Designing a nanobody against the transcriptional regulator SarZ

The target is the HTH-type transcriptional regulator SarZ from Gammaproteobacteria, possibly a single domain of it: MELPASLSLLTELASLSSAFIKQADRKLSVHGISFAEFMVMHHLSKAADLTMSRTELADAVSLSPSGITKKLNPMQKLHLVEKEVNQRDARFSLVKLTTTGVEIYNDALVSCIHCANDLTENVTGKQLNTLLEIFAKLK

The starting binder is a nanobody (VHH) of 116 residues: EVQLVESGGGLVQAGGSLRLSCAASGSTSDVIAIGWYRQAPGKQRVVVASIIRGRRIMYSNSVKGRFTISRDNAKNTVYLQMNSLKPEDTAVYYCWLLNRYLNEYWGQGTQVTVSS

Here is the predicted structure of the unmutated complex.
């Protein structure tokens, strides 16, 4: 039975994403962070005052409330982020990228640039732009 | 503001060597990375080598072991020593600088041509 192309896109994108993350994790090991941690820092780096609510951050990286807490705890112990707890409602607790976190993120960003370059070496610039346009339509 | 000026490009036979230089001037404080990109005809502009915060060096897989990036802090100049050159290394080479505000600065490029 021949499967629809849209289902093939879904399954192939999942497999490709897993392979890309594995390669990125390898490149980032020198910084002592995973790609998942890099993505947390990436979202914080783009936010006003380098700060996001815990809920906003969880949504941005597609994690549950417990999942983001488990990610943030070791990052806080390593002084990459700091938290301001909202005792009335944990959903409004804030997470901020520290000065050390910014330095690690900036170094890791260059590693991700090299990684992305290696991962896309067989793709032209025009093809890459077309892919990004298609991704925007799927969001 | 940052200005980057490349030099050292040219024509060389396969197996040969070239050394590129990039002189940086202007507001060069707070640099995250300085390095080299290249763009071959019909290809995307891709990173070749980087020096991150003056300390850590990264190379693309295609040049690792053949190219060496270095910096002379006194001259505010970064170098790319290219050995064992292959026709596949033919490209315009660009000096590149990333500052802590994530602004990118580019040189005008220098042509490297490797004949077989």
């Amino acid at each position: 039975m021949e499967l629809p192309a849209s289902l093939s896109l879904l399954t192939e994108l999942a497999s490709l994403s897993s392979a890309f993350i594995k390669q990125a994790d390898r490149k980032l090991s020198v910084h002592g962070i995973s790609f998942a941690e890099f993505m947390v820092m990436h979202h914080l780096s783009k936010a006003a005052d380098l700060t996001m609510s815990r809920t906003e951050l969880a949504d941005a990286v597609s994690l549950s409330p417990s999942g983001i807490t488990k990610k943030l705890n070791p990052m806080q112990k390593l002084h990459l982020v700091e938290k301001e707890v909202n005792q009335r409602d944990a959903r409004f607790s804030l997470v901020k990228l520290t000065t050390t976190g910014v330095e690690i993120y900036n170094d890791a960003l260059v590693s991700c640039i090299h990684c992305a370059n290696d991962l896309t070496e067989n793709v032209t610039g025009k093809q890459l732009n077309t892919l990004l346009e298609i991704f925007a339509k799927l969001k | 503001e940052v200005q980057l000026v490349e030099s050292g490009g040219g024509l060389v036979q396969a197996g040969g060597s070239l050394r590129l230089s990039c002189a940086a001037s202007g507001s060069t404080s707070d640099v995250i990375a300085i390095g080299w990109y290249r763009q071959a005809p019909g290809k995307q502009r891709v990173v070749v080598a980087s020096i991150i915060r003056g300390r850590r060096i990264m190379y693309s897989n295609s040049v690792k072991g053949r190219f060496t990036i270095s910096r002379d802090n006194a001259k505010n100049t970064v170098y790319l020593q290219m050995n064992s050159l292959k026709p596949e290394d033919t490209a315009v080479y660009y000096c590149w600088l990333l500052n802590r505000y994530l602004n990118e600065y580019w040189g005008q490029g220098t042509q490297v041509t490797v004949s077989s």

Numbering runs sequentially along each chain, without an antibody scheme. The site is a helical surface of the target, where nonpolar V110 and I113 lie among E103, N106, D107, S111, H114, N117 and D118, with V30 and H31 nearby. The binder meets it with all three CDR loops and part of its framework. Every structure and every effect on binding described here is computed rather than measured.

1. Q: Compare the CDR3 mutant W96D with the starting design: which is predicted to bind more tightly? A: The starting design. The binder's W96 rests against target I113, while the aspartate mutant cannot be placed reliably on the target. A small, charged side chain is probably a poor substitute for a broad ring beside a nonpolar residue, and W96 stays.

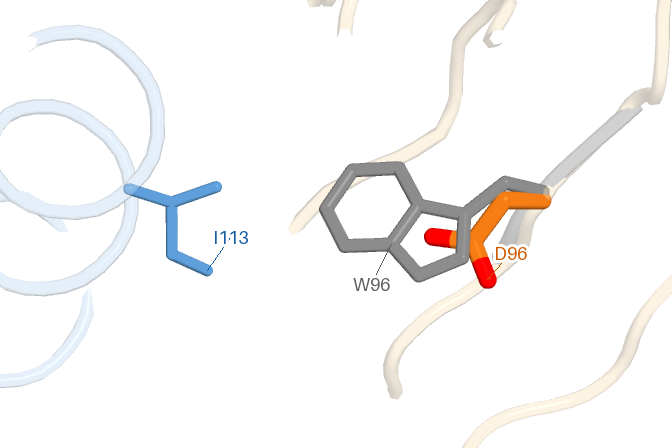
W96D is laid onto the earlier design's pose near target I113, with the old side chain gray, the new one orange and the target blue. In every panel, a dashed line is a polar contact in that particular model; the text goes by what most predictions agree on, which may be fewer bonds.

2. Q: What is the predicted verdict on M58Q, in CDR2? A: Detrimental. The binder's M58 lies against target S111 and H114, and with glutamine there is no dependable binding arrangement. The side chains are similar in length, which suggests that the trouble comes from trading a nonpolar thioether for a polar amide.

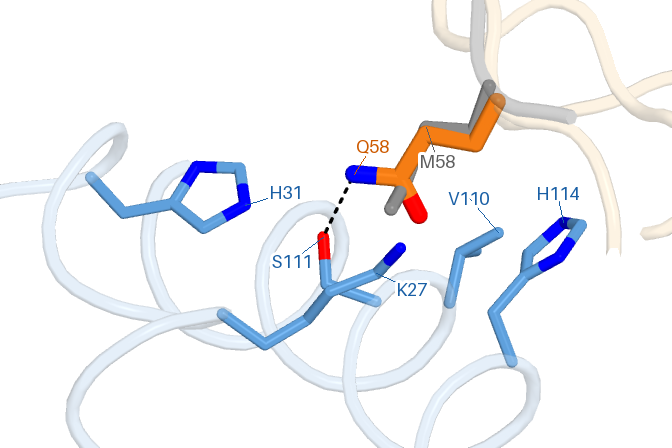
M58Q is shown with target K27, H31, V110, S111 and H114.

3. Q: Is the CDR3 mutant L102I predicted to be the better binder? A: No, it is predicted to be worse. The binder's L102 only grazes target N106 and L109, yet isoleucine leaves the complex uncertain. Branching closer to the backbone may disturb the loop, but such light contacts do not explain the loss.

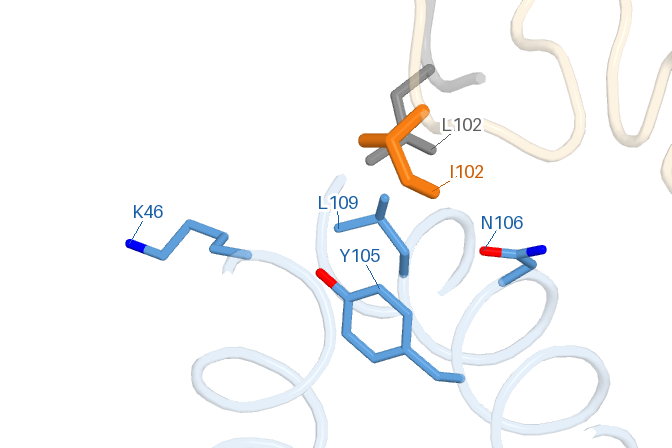
L102I is shown with target K46, Y105, N106 and L109.

4. Q: Which is expected to bind more tightly, L102F or the starting design? A: The starting design. With phenylalanine replacing the leucine that brushes target N106 and L109, no convincing placement emerges. Both substitutes tried here are hydrophobic, so leucine's particular shape may matter more than nonpolar character alone.

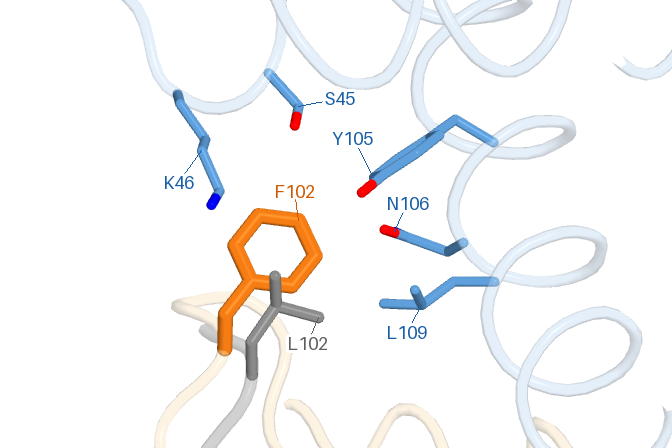
L102F is shown with target S45, K46, Y105, N106 and L109.

5. Q: What is the computed verdict on I32H, in CDR1? A: Strongly beneficial. The binder's I32 sits against target N106. Histidine keeps that contact and adds hydrogen bonds to both the side chain and the backbone of target D107. A ring that can pack and hydrogen-bond plausibly suits this polar patch better than a hydrocarbon does. Elsewhere, binder S50 settles against target H114, binder R56 meets target V30, and binder N61 gains a backbone hydrogen bond with target D118, while binder Q44 loses its hydrogen bonds to target T120 and V123. The mutant becomes the best design so far, and later changes build on it.

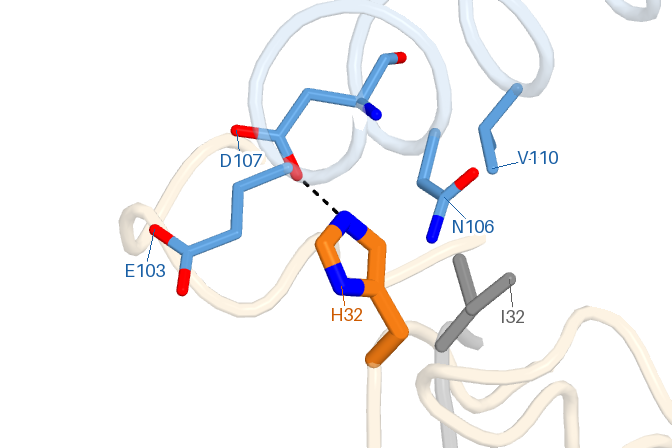
I32H is shown with target E103, N106, D107 and V110.

6. Q: Is M58T predicted to improve on the best design so far? A: No, it is predicted to be far worse. Methionine reaches target S111 and H114, whereas the threonine mutant has no trustworthy bound model. Threonine is short, branched and polar, and together with M58Q it hints that this position needs nonpolar reach.

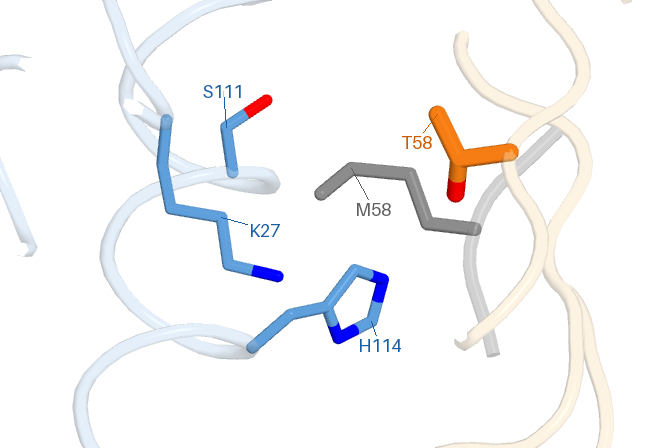
M58T is shown with target K27, S111 and H114.

7. Q: Compare the CDR3 mutant R100F with the best design so far: which is modelled to bind more tightly? A: Neither; they look equivalent. The binder's R100 forms a salt bridge with target E103 and a backbone hydrogen bond with target N106. Phenylalanine keeps the hydrogen bond and lies against target V102 and E103, while binder L102 gains contact with target Y105. The new packing may offset the lost salt bridge. The change is not kept.

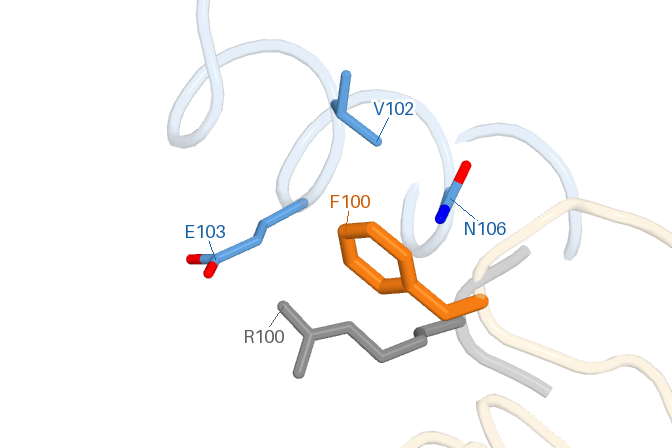
R100F is shown with target V102, E103 and N106.

8. Q: What is the predicted verdict on R56H, in CDR2? A: Neutral. The binder's R56 leans on target V30, while histidine leans on target H31 instead, and binder R53 gains packing against target D107. This looks like an exchange of contacts of similar worth, so arginine stays.

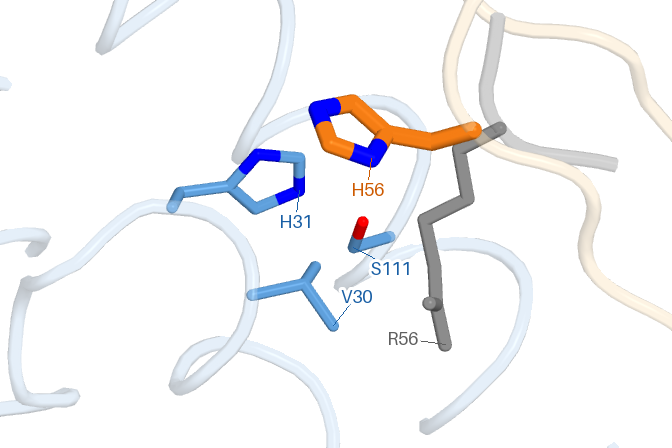
R56H is shown with target V30, H31 and S111.

9. Q: Is the CDR2 mutant R53L predicted to be the better binder? A: No, it is predicted to be worse. In this comparison the binder's R53 only skims target E103, and leucine makes no lasting contact. Binder R55 gains a salt bridge with target D107 and binder M58 gains contact with target V110, but these do not make up the difference. A positive charge near acidic E103 and D107 may be worth more than its light contact suggests.

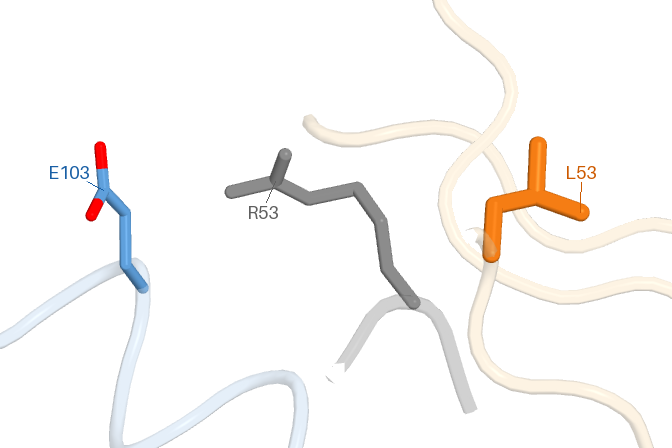
R53L is shown with target E103.

10. Q: Which is expected to hold the target more tightly, M58L or the best design so far? A: The M58L mutant. Leucine preserves methionine's contacts with target S111 and H114 and also presses against target V110. Unlike glutamine and threonine it is wholly nonpolar, and its forked tip probably fits well beside the valine. The best design so far now carries I32H/M58L.

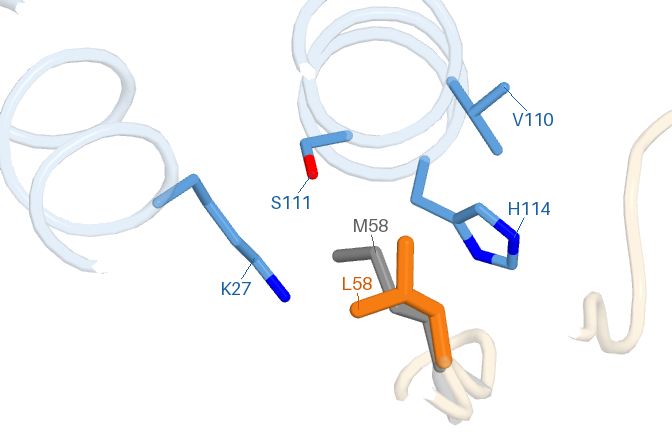
M58L is shown with target K27, V110, S111 and H114.

11. Q: What is the computed verdict on S50R, in CDR2? A: Strongly detrimental. The binder's S50 nestles against target H114 and hydrogen-bonds to it, while the arginine mutant yields no reliable complex. A long, charged side chain probably cannot fit where serine sits so close to the helix.

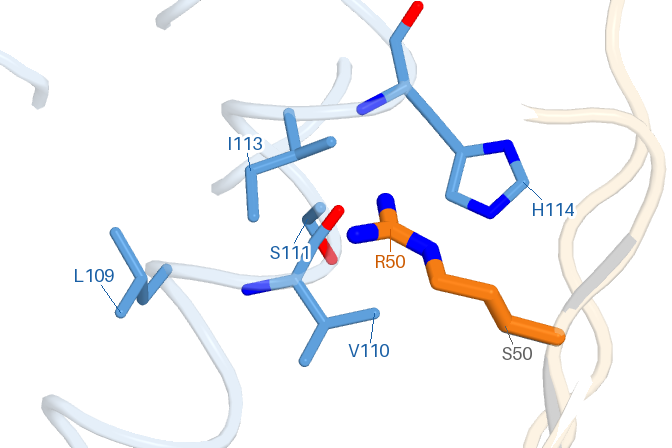
S50R is laid onto the earlier design's pose, with target L109, V110, S111, I113 and H114.

12. Q: Is the CDR1 mutant A33S predicted to bind better? A: No, it is predicted to be comparable. Alanine and serine both make only glancing contact with target V110. The added hydroxyl appears to find no partner on the target, and the binder keeps A33.

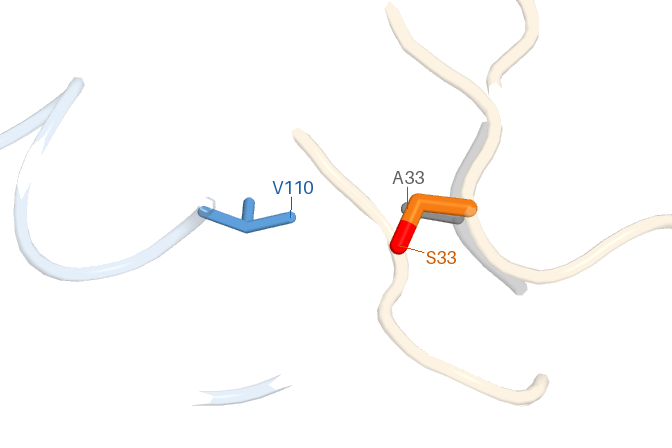
A33S is shown with target V110.

13. Q: Compare R56Y with the best design so far: which is predicted to bind more tightly? A: The R56Y mutant. Arginine at this CDR2 position contacts target V30, whereas tyrosine covers both V30 and H31. Binder R53 also gains packing against target E103. Histidine reaches only H31 and brings no predicted gain, so the benefit may come from the larger aromatic side chain spanning both neighbours. The best design so far becomes I32H/R56Y/M58L.

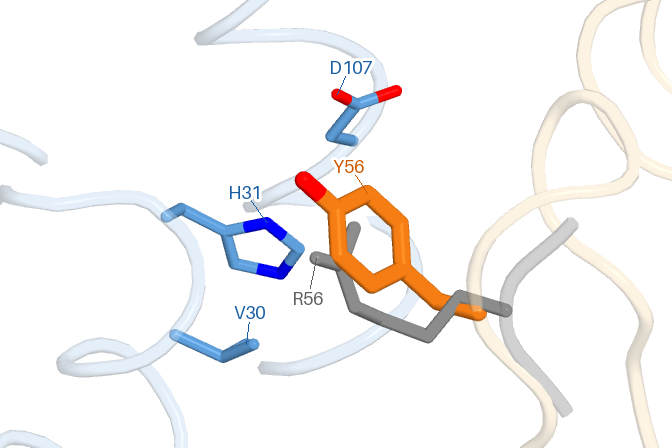
R56Y is shown with target V30, H31 and D107.

14. Q: What is the modelled verdict on R100L, in CDR3? A: Detrimental. Leucine keeps arginine's backbone hydrogen bond with target N106, so the contacts at this position do not explain the result. Elsewhere, binder R53 loses both its packing and its salt bridge with target E103. Since R100F removes the same charge from an earlier design at no predicted cost, this indirect loss is a likelier cause than the missing charge alone.

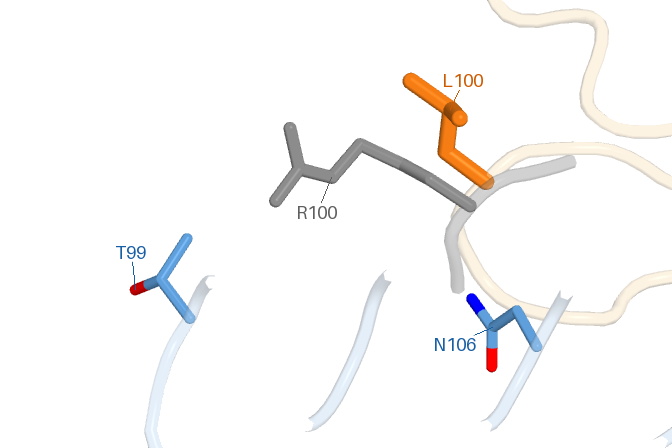
R100L is shown with target T99 and N106.

15. Q: Is L58N predicted to be the better binder? A: No, it is predicted to be worse. The binder's L58 fits against target V110, S111 and H114. Asparagine stays against H114 and forms hydrogen bonds to target K27 and S111, but gives up V110. Polar groups must shed water to make such bonds, which may be why they fail to repay the lost nonpolar packing.

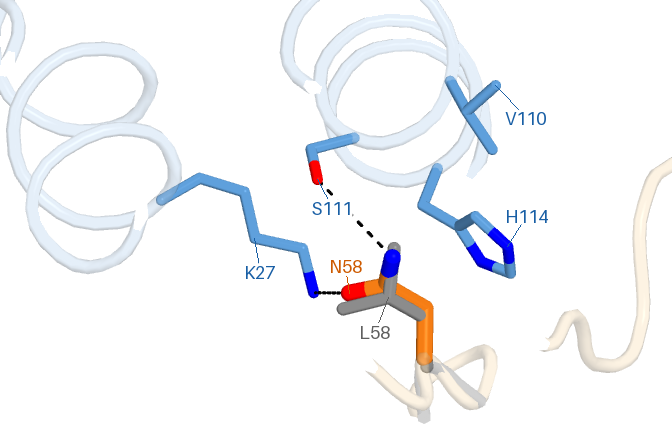
L58N is shown with target K27, V110, S111 and H114.

16. Q: Which is expected to bind more tightly, the CDR2 mutant G54D or the best design so far? A: Neither; they look equivalent. Neither glycine nor aspartate makes a persistent contact with the target, so the new side chain probably faces solvent. The change is not carried forward.

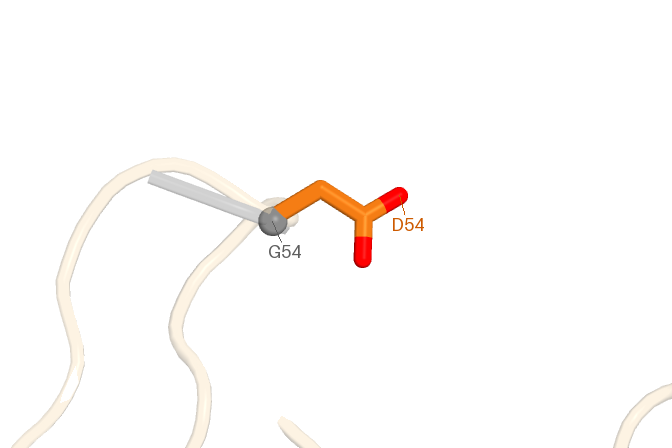
G54D is shown with no target residue close enough to be drawn.

The best design overall is I32H/R56Y/M58L. It is predicted to bind far better than the starting design, and its interface is modelled with confidence.

Its sequence is: EVQLVESGGGLVQAGGSLRLSCAASGSTSDVHAIGWYRQAPGKQRVVVASIIRGRYILYSNSVKGRFTISRDNAKNTVYLQMNSLKPEDTAVYYCWLLNRYLNEYWGQGTQVTVSS

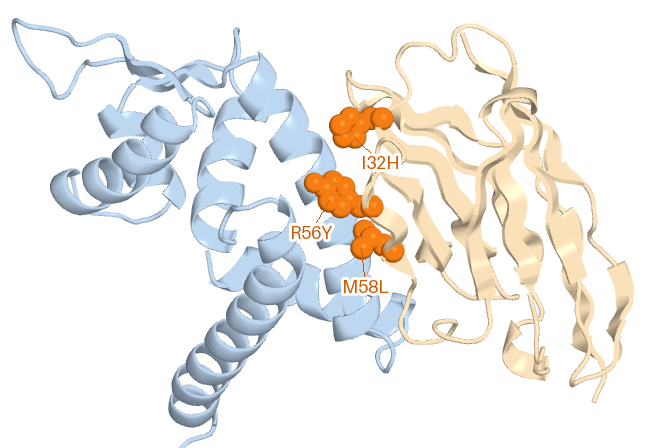
The whole final complex is shown with the target pale blue, the binder pale orange and the side chains changed by I32H/R56Y/M58L as orange spheres.

So what does this target want from a binder? Around target V110, S111, I113 and H114, the predictions favor close, largely nonpolar packing. Leucine does best of the residues tried at binder position 58, supported by W96, I52 and framework V47, while the small S50 hydrogen-bonds to target H114. At the polar, acidic patch formed by target E103, N106 and D107, they favor a hydrogen-bonding histidine at binder position 32, which gives the largest single gain, and an arginine at 53, which forms salt bridges with E103 and D107 in the final model. Over target V30 and H31, they favor a tyrosine at binder position 56.

The predictions argue against polar side chains at binder position 58, even one that makes new hydrogen bonds. They also disfavor arginine at 50, aspartate at 96, leucine at 53 or 100, and isoleucine or phenylalanine at 102, where the original leucine is preferred despite its light initial contact. A33S, G54D, R56H and R100F are tolerated but offer no predicted gain.